The starting design is a 90-residue minibinder that rests its third and fourth helices against phosphoribosyl-AMP cyclohydrolase from Zymomonas mobilis subsp. mobilis.

Target sequence: MQNDQDYGNKLNPAWDEKGLITAVLTDAKTGLLLMVAHMNKESFELSMATKEATFWSRSRKKIWRKGEESGHVMKIQEIRIDCDQDTLWLKVIPMGPACHTGAQSCFYRLVEDGHLVTIPKDKI

Starting design: GDFEEFLKKFEKIVEKYKDDEEKLYKEGFKLAKEYAKKKGFTKFPESLDLKRVMVLAAIIIYEDVKNHGESLEEAEERLEYVFKFFEALQ

Predicted starting complex, target first:
């Protein structure tokens, strides 16, 4: 019999031992990798219901809607889930910088020879 | 309109129960369900977890109108999508 998790049509996220799933966000227009965060069941359901990316903050232990105070929300265009349903891929339209530092993407530094090299903003 | 009246009633619930999460979700769900029935929806969350998520979605939309300048038309469409989403889950 085929494994339902890999081949079925049932949405059954493989929550980890803390009730979380990894969420990867890309810019729907450019494909740029924006950020990686976590969702619990509640924040995932809220994301689907509102079409605005909402996460679980491990450090604050609360739900966090990206950009809720600034208006720079992440408008969800498409959600994919990987083959064993343990990672979500959200294609979003960011209404502002994805990173709290003001950067377009949280991935603005190269790891090079054991240290970090900041990528110029025009090359991100 | 019915949506503006809903928002006014919903605001009172949010303000009255801002420090009472249990009552906020209970009364918020009751009002949202009554409004959704007027819009023709017939299936609603039965688990406490899903009821809470529906109320949280309504709170987000309400706050976007109050604090972030979202138009009433856009907010109404978003709330109807919330109801459709939860109806499809049932």

On binder helix 3, V53 and L56 lie against target L46 and E42, R52 forms a salt bridge with that glutamate, and I60 and D64 meet target R65. Binder H68, in a loop, hydrogen-bonds to the backbone of target E68. On helix 4, R78 pairs with target E52, while Y81, F85 and F86 surround target A49.

All structures and outcomes here are computed predictions, untested by experiment. Each candidate is made from the template, the best design so far, and compared with it. Changes always refer to binder residues.

## Positions 50 and 81

What does L50Y+Y81W do to the starting design?

The candidate is inferior by the score, so the template stays. Y50 presses on target E45, which leucine only grazed. W81 keeps its contact with target K51 but trades packing on A49 for a backbone hydrogen bond. These contacts do not clearly explain the loss.

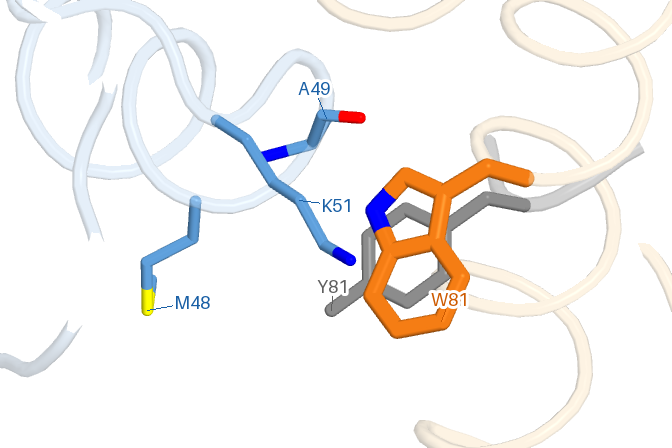
Y81W beside target M48, A49 and K51, with the old side chain gray, the new one orange and target residues blue. Here and below, any dashes link polar atoms that lie close in one sampled model; the text counts only contacts that most of the models share.

## Positions 49 and 60

How does D49S+I60M compare?

It is superior by the score and becomes the template. M60 keeps isoleucine's contact with target R65 and adds L46, while binder H68 gains target S70 and G71. S49 brushes target E42 and E45, where aspartate had no lasting contact. Both extra hydrophobic packing and less negative charge near the glutamates may contribute.

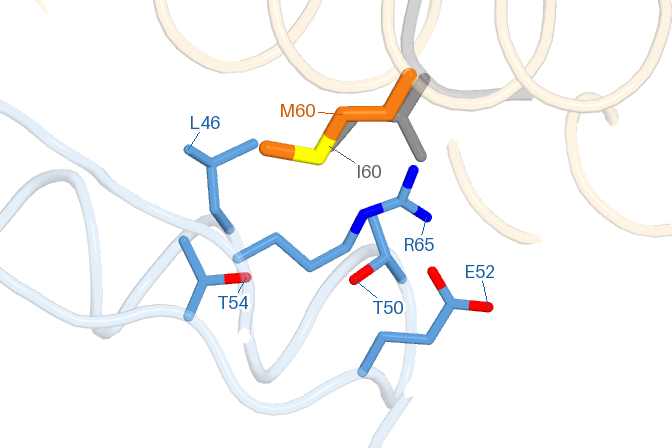
I60M among target L46, T50, E52, T54 and R65.

## Positions 53 and 64

What follows from V53A+D64F?

The pair is expected to hurt greatly and is dropped. Alanine scarcely reaches target E42, E45 and L46, all of which valine covered. F64 finds target G71 and V73 but gives up the salt bridge to R65. Either loss could be responsible.

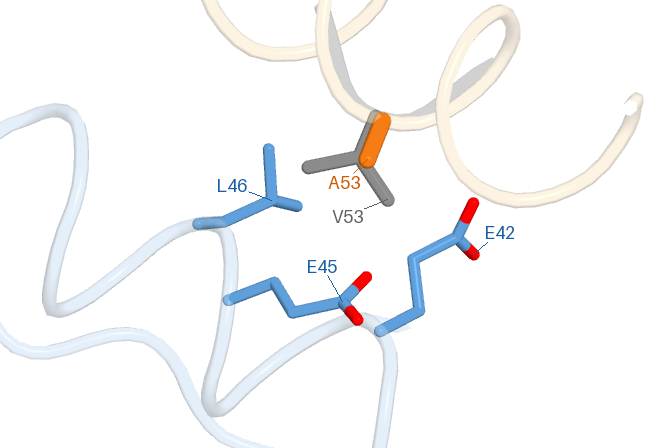
V53A facing target E42, E45 and L46.

## Positions 60 and 64

Where does M60D+D64Y stand?

By the score, it is far inferior to the template. D60 forms a salt bridge with target R65 but loses L46. Y64 exchanges its own bridge for contacts with target V73 and the G71 backbone. Relocating the charge apparently cannot replace the original combination of packing and pairing.

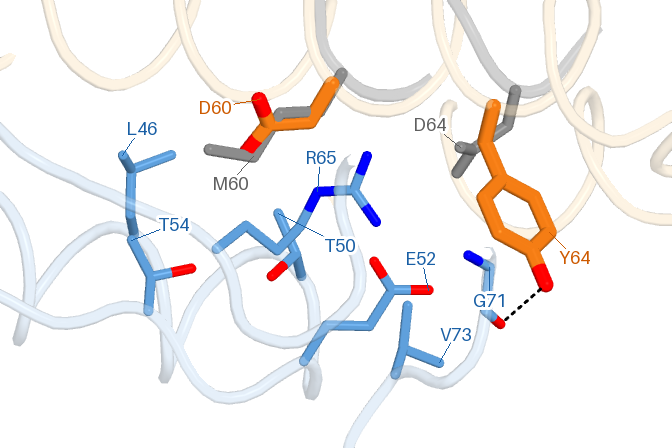
M60D+D64Y near target L46, R65, G71 and V73.

## Positions 49 and 53

Does S49N+V53R help or hurt?

It is expected to hurt badly, leaving the template unchanged. R53 pairs with target E45 but loses valine's contact with L46, and N49 makes no lasting contact. A new salt bridge may again be a poor trade for covering a hydrophobic residue.

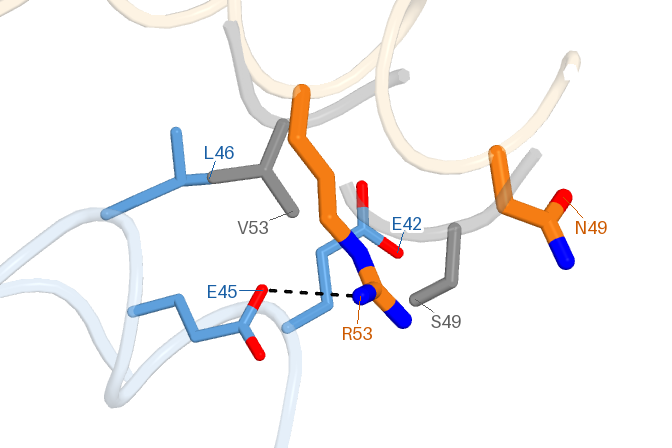
S49N+V53R beside target E42, E45 and L46.

## Positions 52 and 85

What happens with R52G+F85A?

This candidate is far inferior by the score and is discarded. It removes the arginine paired with target E42 and the ring covering target M48 and A49; glycine may also weaken the helix. The binder cannot be placed reliably, so its new contacts are unknown.

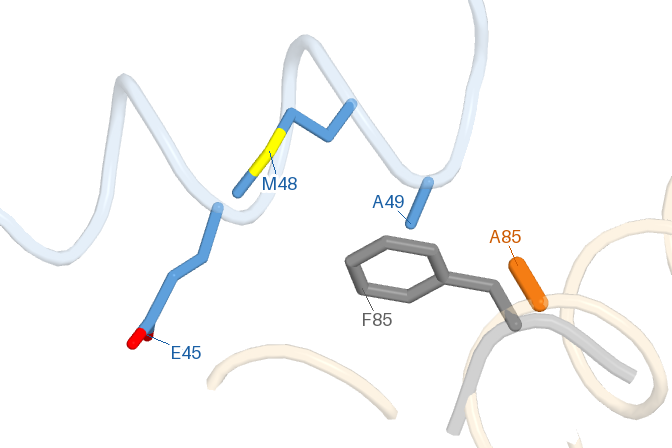
F85A with target E45, M48 and A49.

## Positions 68 and 78

How does H68N+R78Y fare?

These changes are expected to hurt severely, and neither is kept. In the template, H68 lies along target residues E68 to G71, and R78 pairs with target E52. Neutral tyrosine cannot keep that salt bridge, but the modelled placement is too uncertain to show what either new residue does.

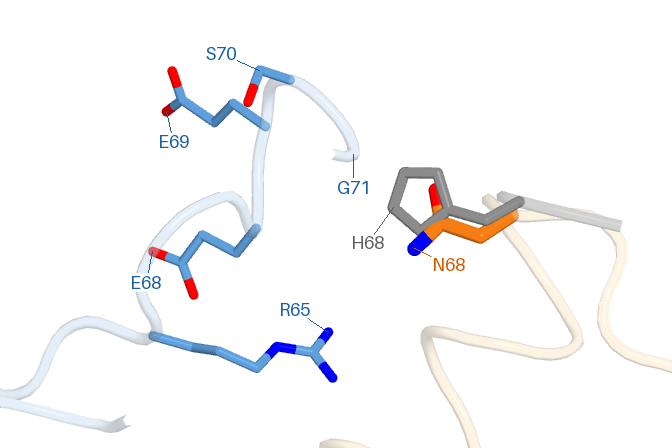
H68N with target R65, E68, E69, S70 and G71.

## Positions 63 and 78

What is the effect of E63R+R78K?

The pair is expected to help, and both changes enter the template. Binder E63 had no lasting partner, whereas R63 forms a salt bridge with target E68. K78, like arginine, pairs with target E52 while sitting near the positive R65. The added bridge is a plausible cause, though it is not tested alone.

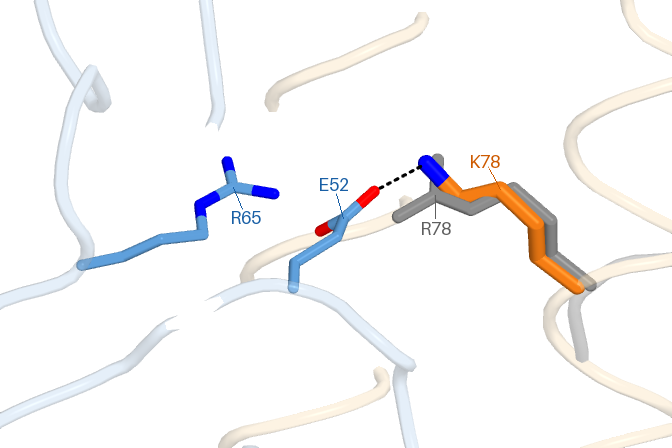
R78K beside target E52 and R65.

## Positions 50 and 86

What does L50Q+F86M bring?

The result is superior by the score and becomes the template. Q50 grazes target E45 as leucine did, and M86 loses phenylalanine's contact with target A49, so neither directly explains the gain. Binder S49 acquires a hydrogen bond to target E42, which suggests an indirect adjustment.

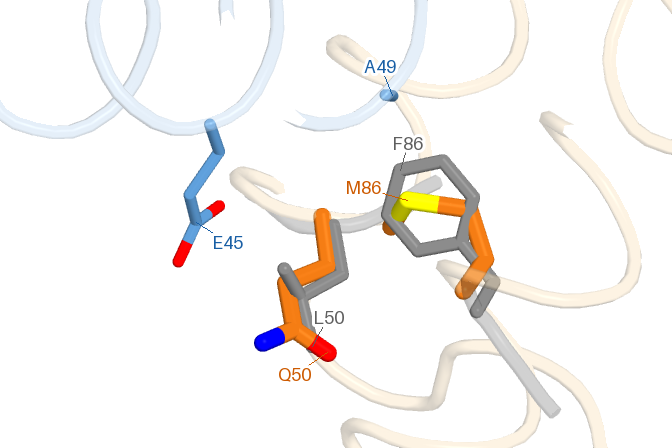
L50Q+F86M with target E45 and A49.

## Positions 60 and 64 again

How does M60F+D64N measure up?

It is about level by the score, so the template stands. F60 retains target L46 and R65 and adds T54. N64 replaces the salt bridge with hydrogen bonds to target R65 and E52. Relieving aspartate's repulsion from that glutamate may offset the lost attraction.

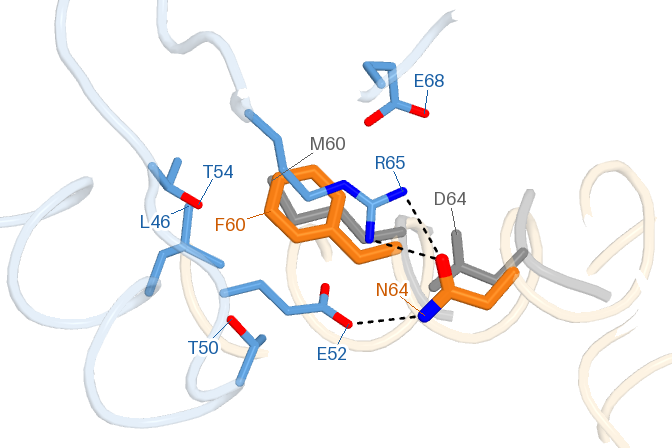
M60F+D64N among target L46, E52, T54 and R65.

## Positions 56 and 57

What comes of L56V+A57V?

It is expected to hurt substantially and is set aside. V56 still meets target L46, and V57 rests on target T50, which alanine only brushed. However, binder M60 loses target L46 and binder V53 loses target E45. The new valines, branched close to the backbone, may disturb how the helix sits.

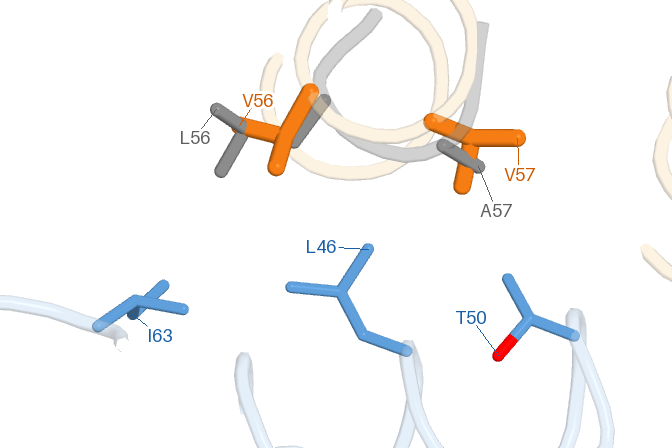
L56V+A57V near target L46, T50 and I63.

## Positions 48 and 60

Where does L48A+M60Y land?

The score is essentially unchanged, and the template is retained. Neither residue at binder position 48 holds a target contact. Y60 keeps methionine's contacts with target L46 and R65 and adds E68, without evident benefit.

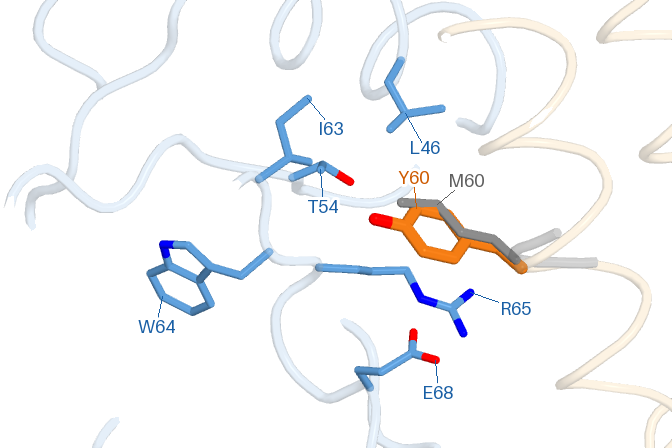
M60Y beside target L46, R65 and E68.

## Positions 56 and 64

What results from L56H+D64Y?

The candidate is far inferior by the score and goes no further. H56 keeps target L46 and adds I63, while Y64 swaps the salt bridge for hydrogen bonds to target E52 and R65. Elsewhere, binder S49 loses its bond to target E42, and binder H68 loses target S70 and G71. The larger side chains may displace both ends of the helix.

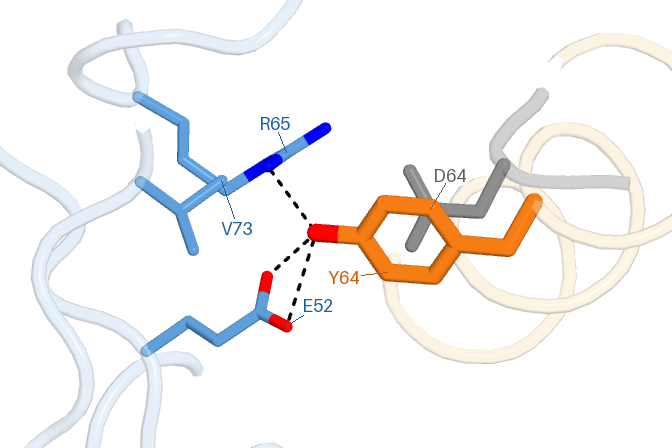
D64Y with target E52, R65 and V73.

## Positions 64 and 68

Does D64N+H68F help or hurt?

It is expected to do neither appreciably, and is not adopted. N64 again trades the salt bridge for hydrogen bonds to target E52 and R65. F68 loses histidine's backbone hydrogen bond but still covers target S70 and G71, suggesting that a ring supplies much of what this site needs.

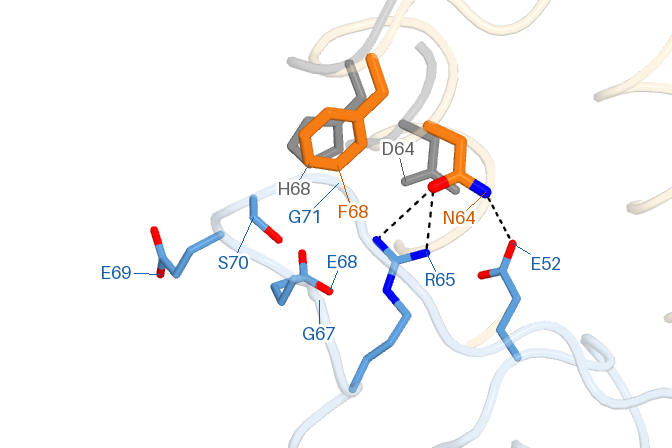
D64N+H68F near target E52, R65, S70 and G71.

## Positions 64 and 68 again

How does D64Q+H68G compare?

By the score it is far inferior, so the template holds. Q64 only skims target E52 and R65 in place of the salt bridge, and G68 loses histidine's contacts altogether. Glutamine may be too long for this site, although the missing ring could matter as much.

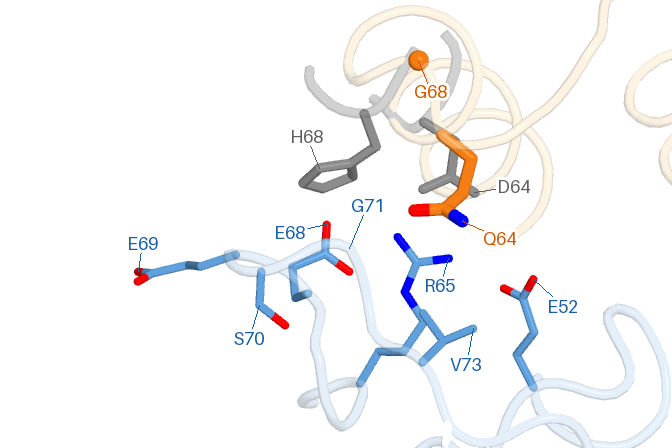
D64Q+H68G near target E52, R65, E68, S70 and G71.

## Positions 19 and 60

What does D19N+M60Y do?

It roughly ties with the template, which stays. Binder position 19 has no lasting target contact before or after. Y60 again adds target E68 to L46 and R65, so tyrosine appears tolerated without offering an advantage.

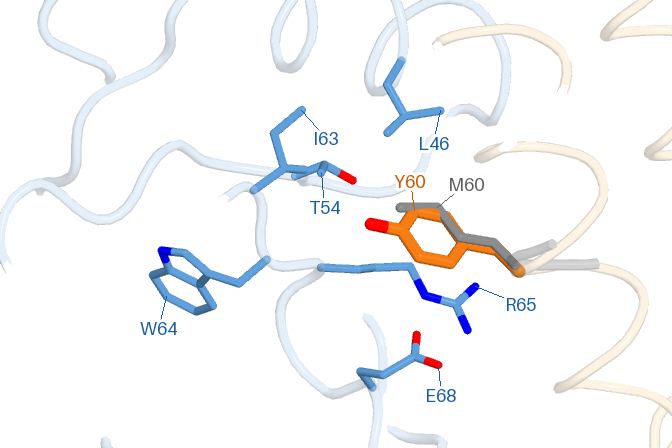
M60Y among target L46, T54, R65 and E68.

## What the target favors

The best design carries D49S+L50Q+I60M+E63R+R78K+F86M. It is far superior to the start by the score, and its interface is confidently predicted.

Final design: GDFEEFLKKFEKIVEKYKDDEEKLYKEGFKLAKEYAKKKGFTKFPESLSQKRVMVLAAIMIYRDVKNHGESLEEAEEKLEYVFKFMEALQ

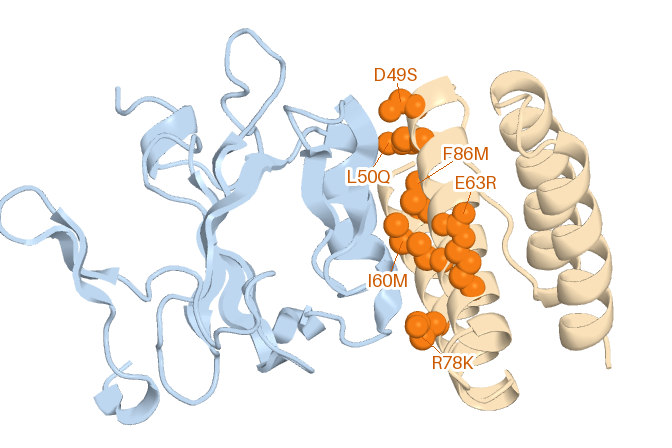
The final complex, with the target pale blue, the binder pale orange and side chains that differ from the start as orange spheres.

Because changes come in pairs, individual roles remain inferences. The predictions favor hydrophobic cover over target L46 from binder V53, L56 and M60, with phenylalanine or tyrosine tolerated at 60. They also favor keeping binder Y81 and F85 over target A49, and a ring at binder position 68 against target S70 and G71.

Around this packing, the preferred design meets target E42, E68 and E52 with positive side chains at binder positions 52, 63 and 78, respectively. It has a small hydrogen-bonding serine at 49 and aspartate at 64 facing target R65, where asparagine also appears acceptable. The predictions argue against trading contact with target L46 for salt bridges, placing valines at both 56 and 57, enlarging residue 64, or cutting contacting side chains down to alanine or glycine.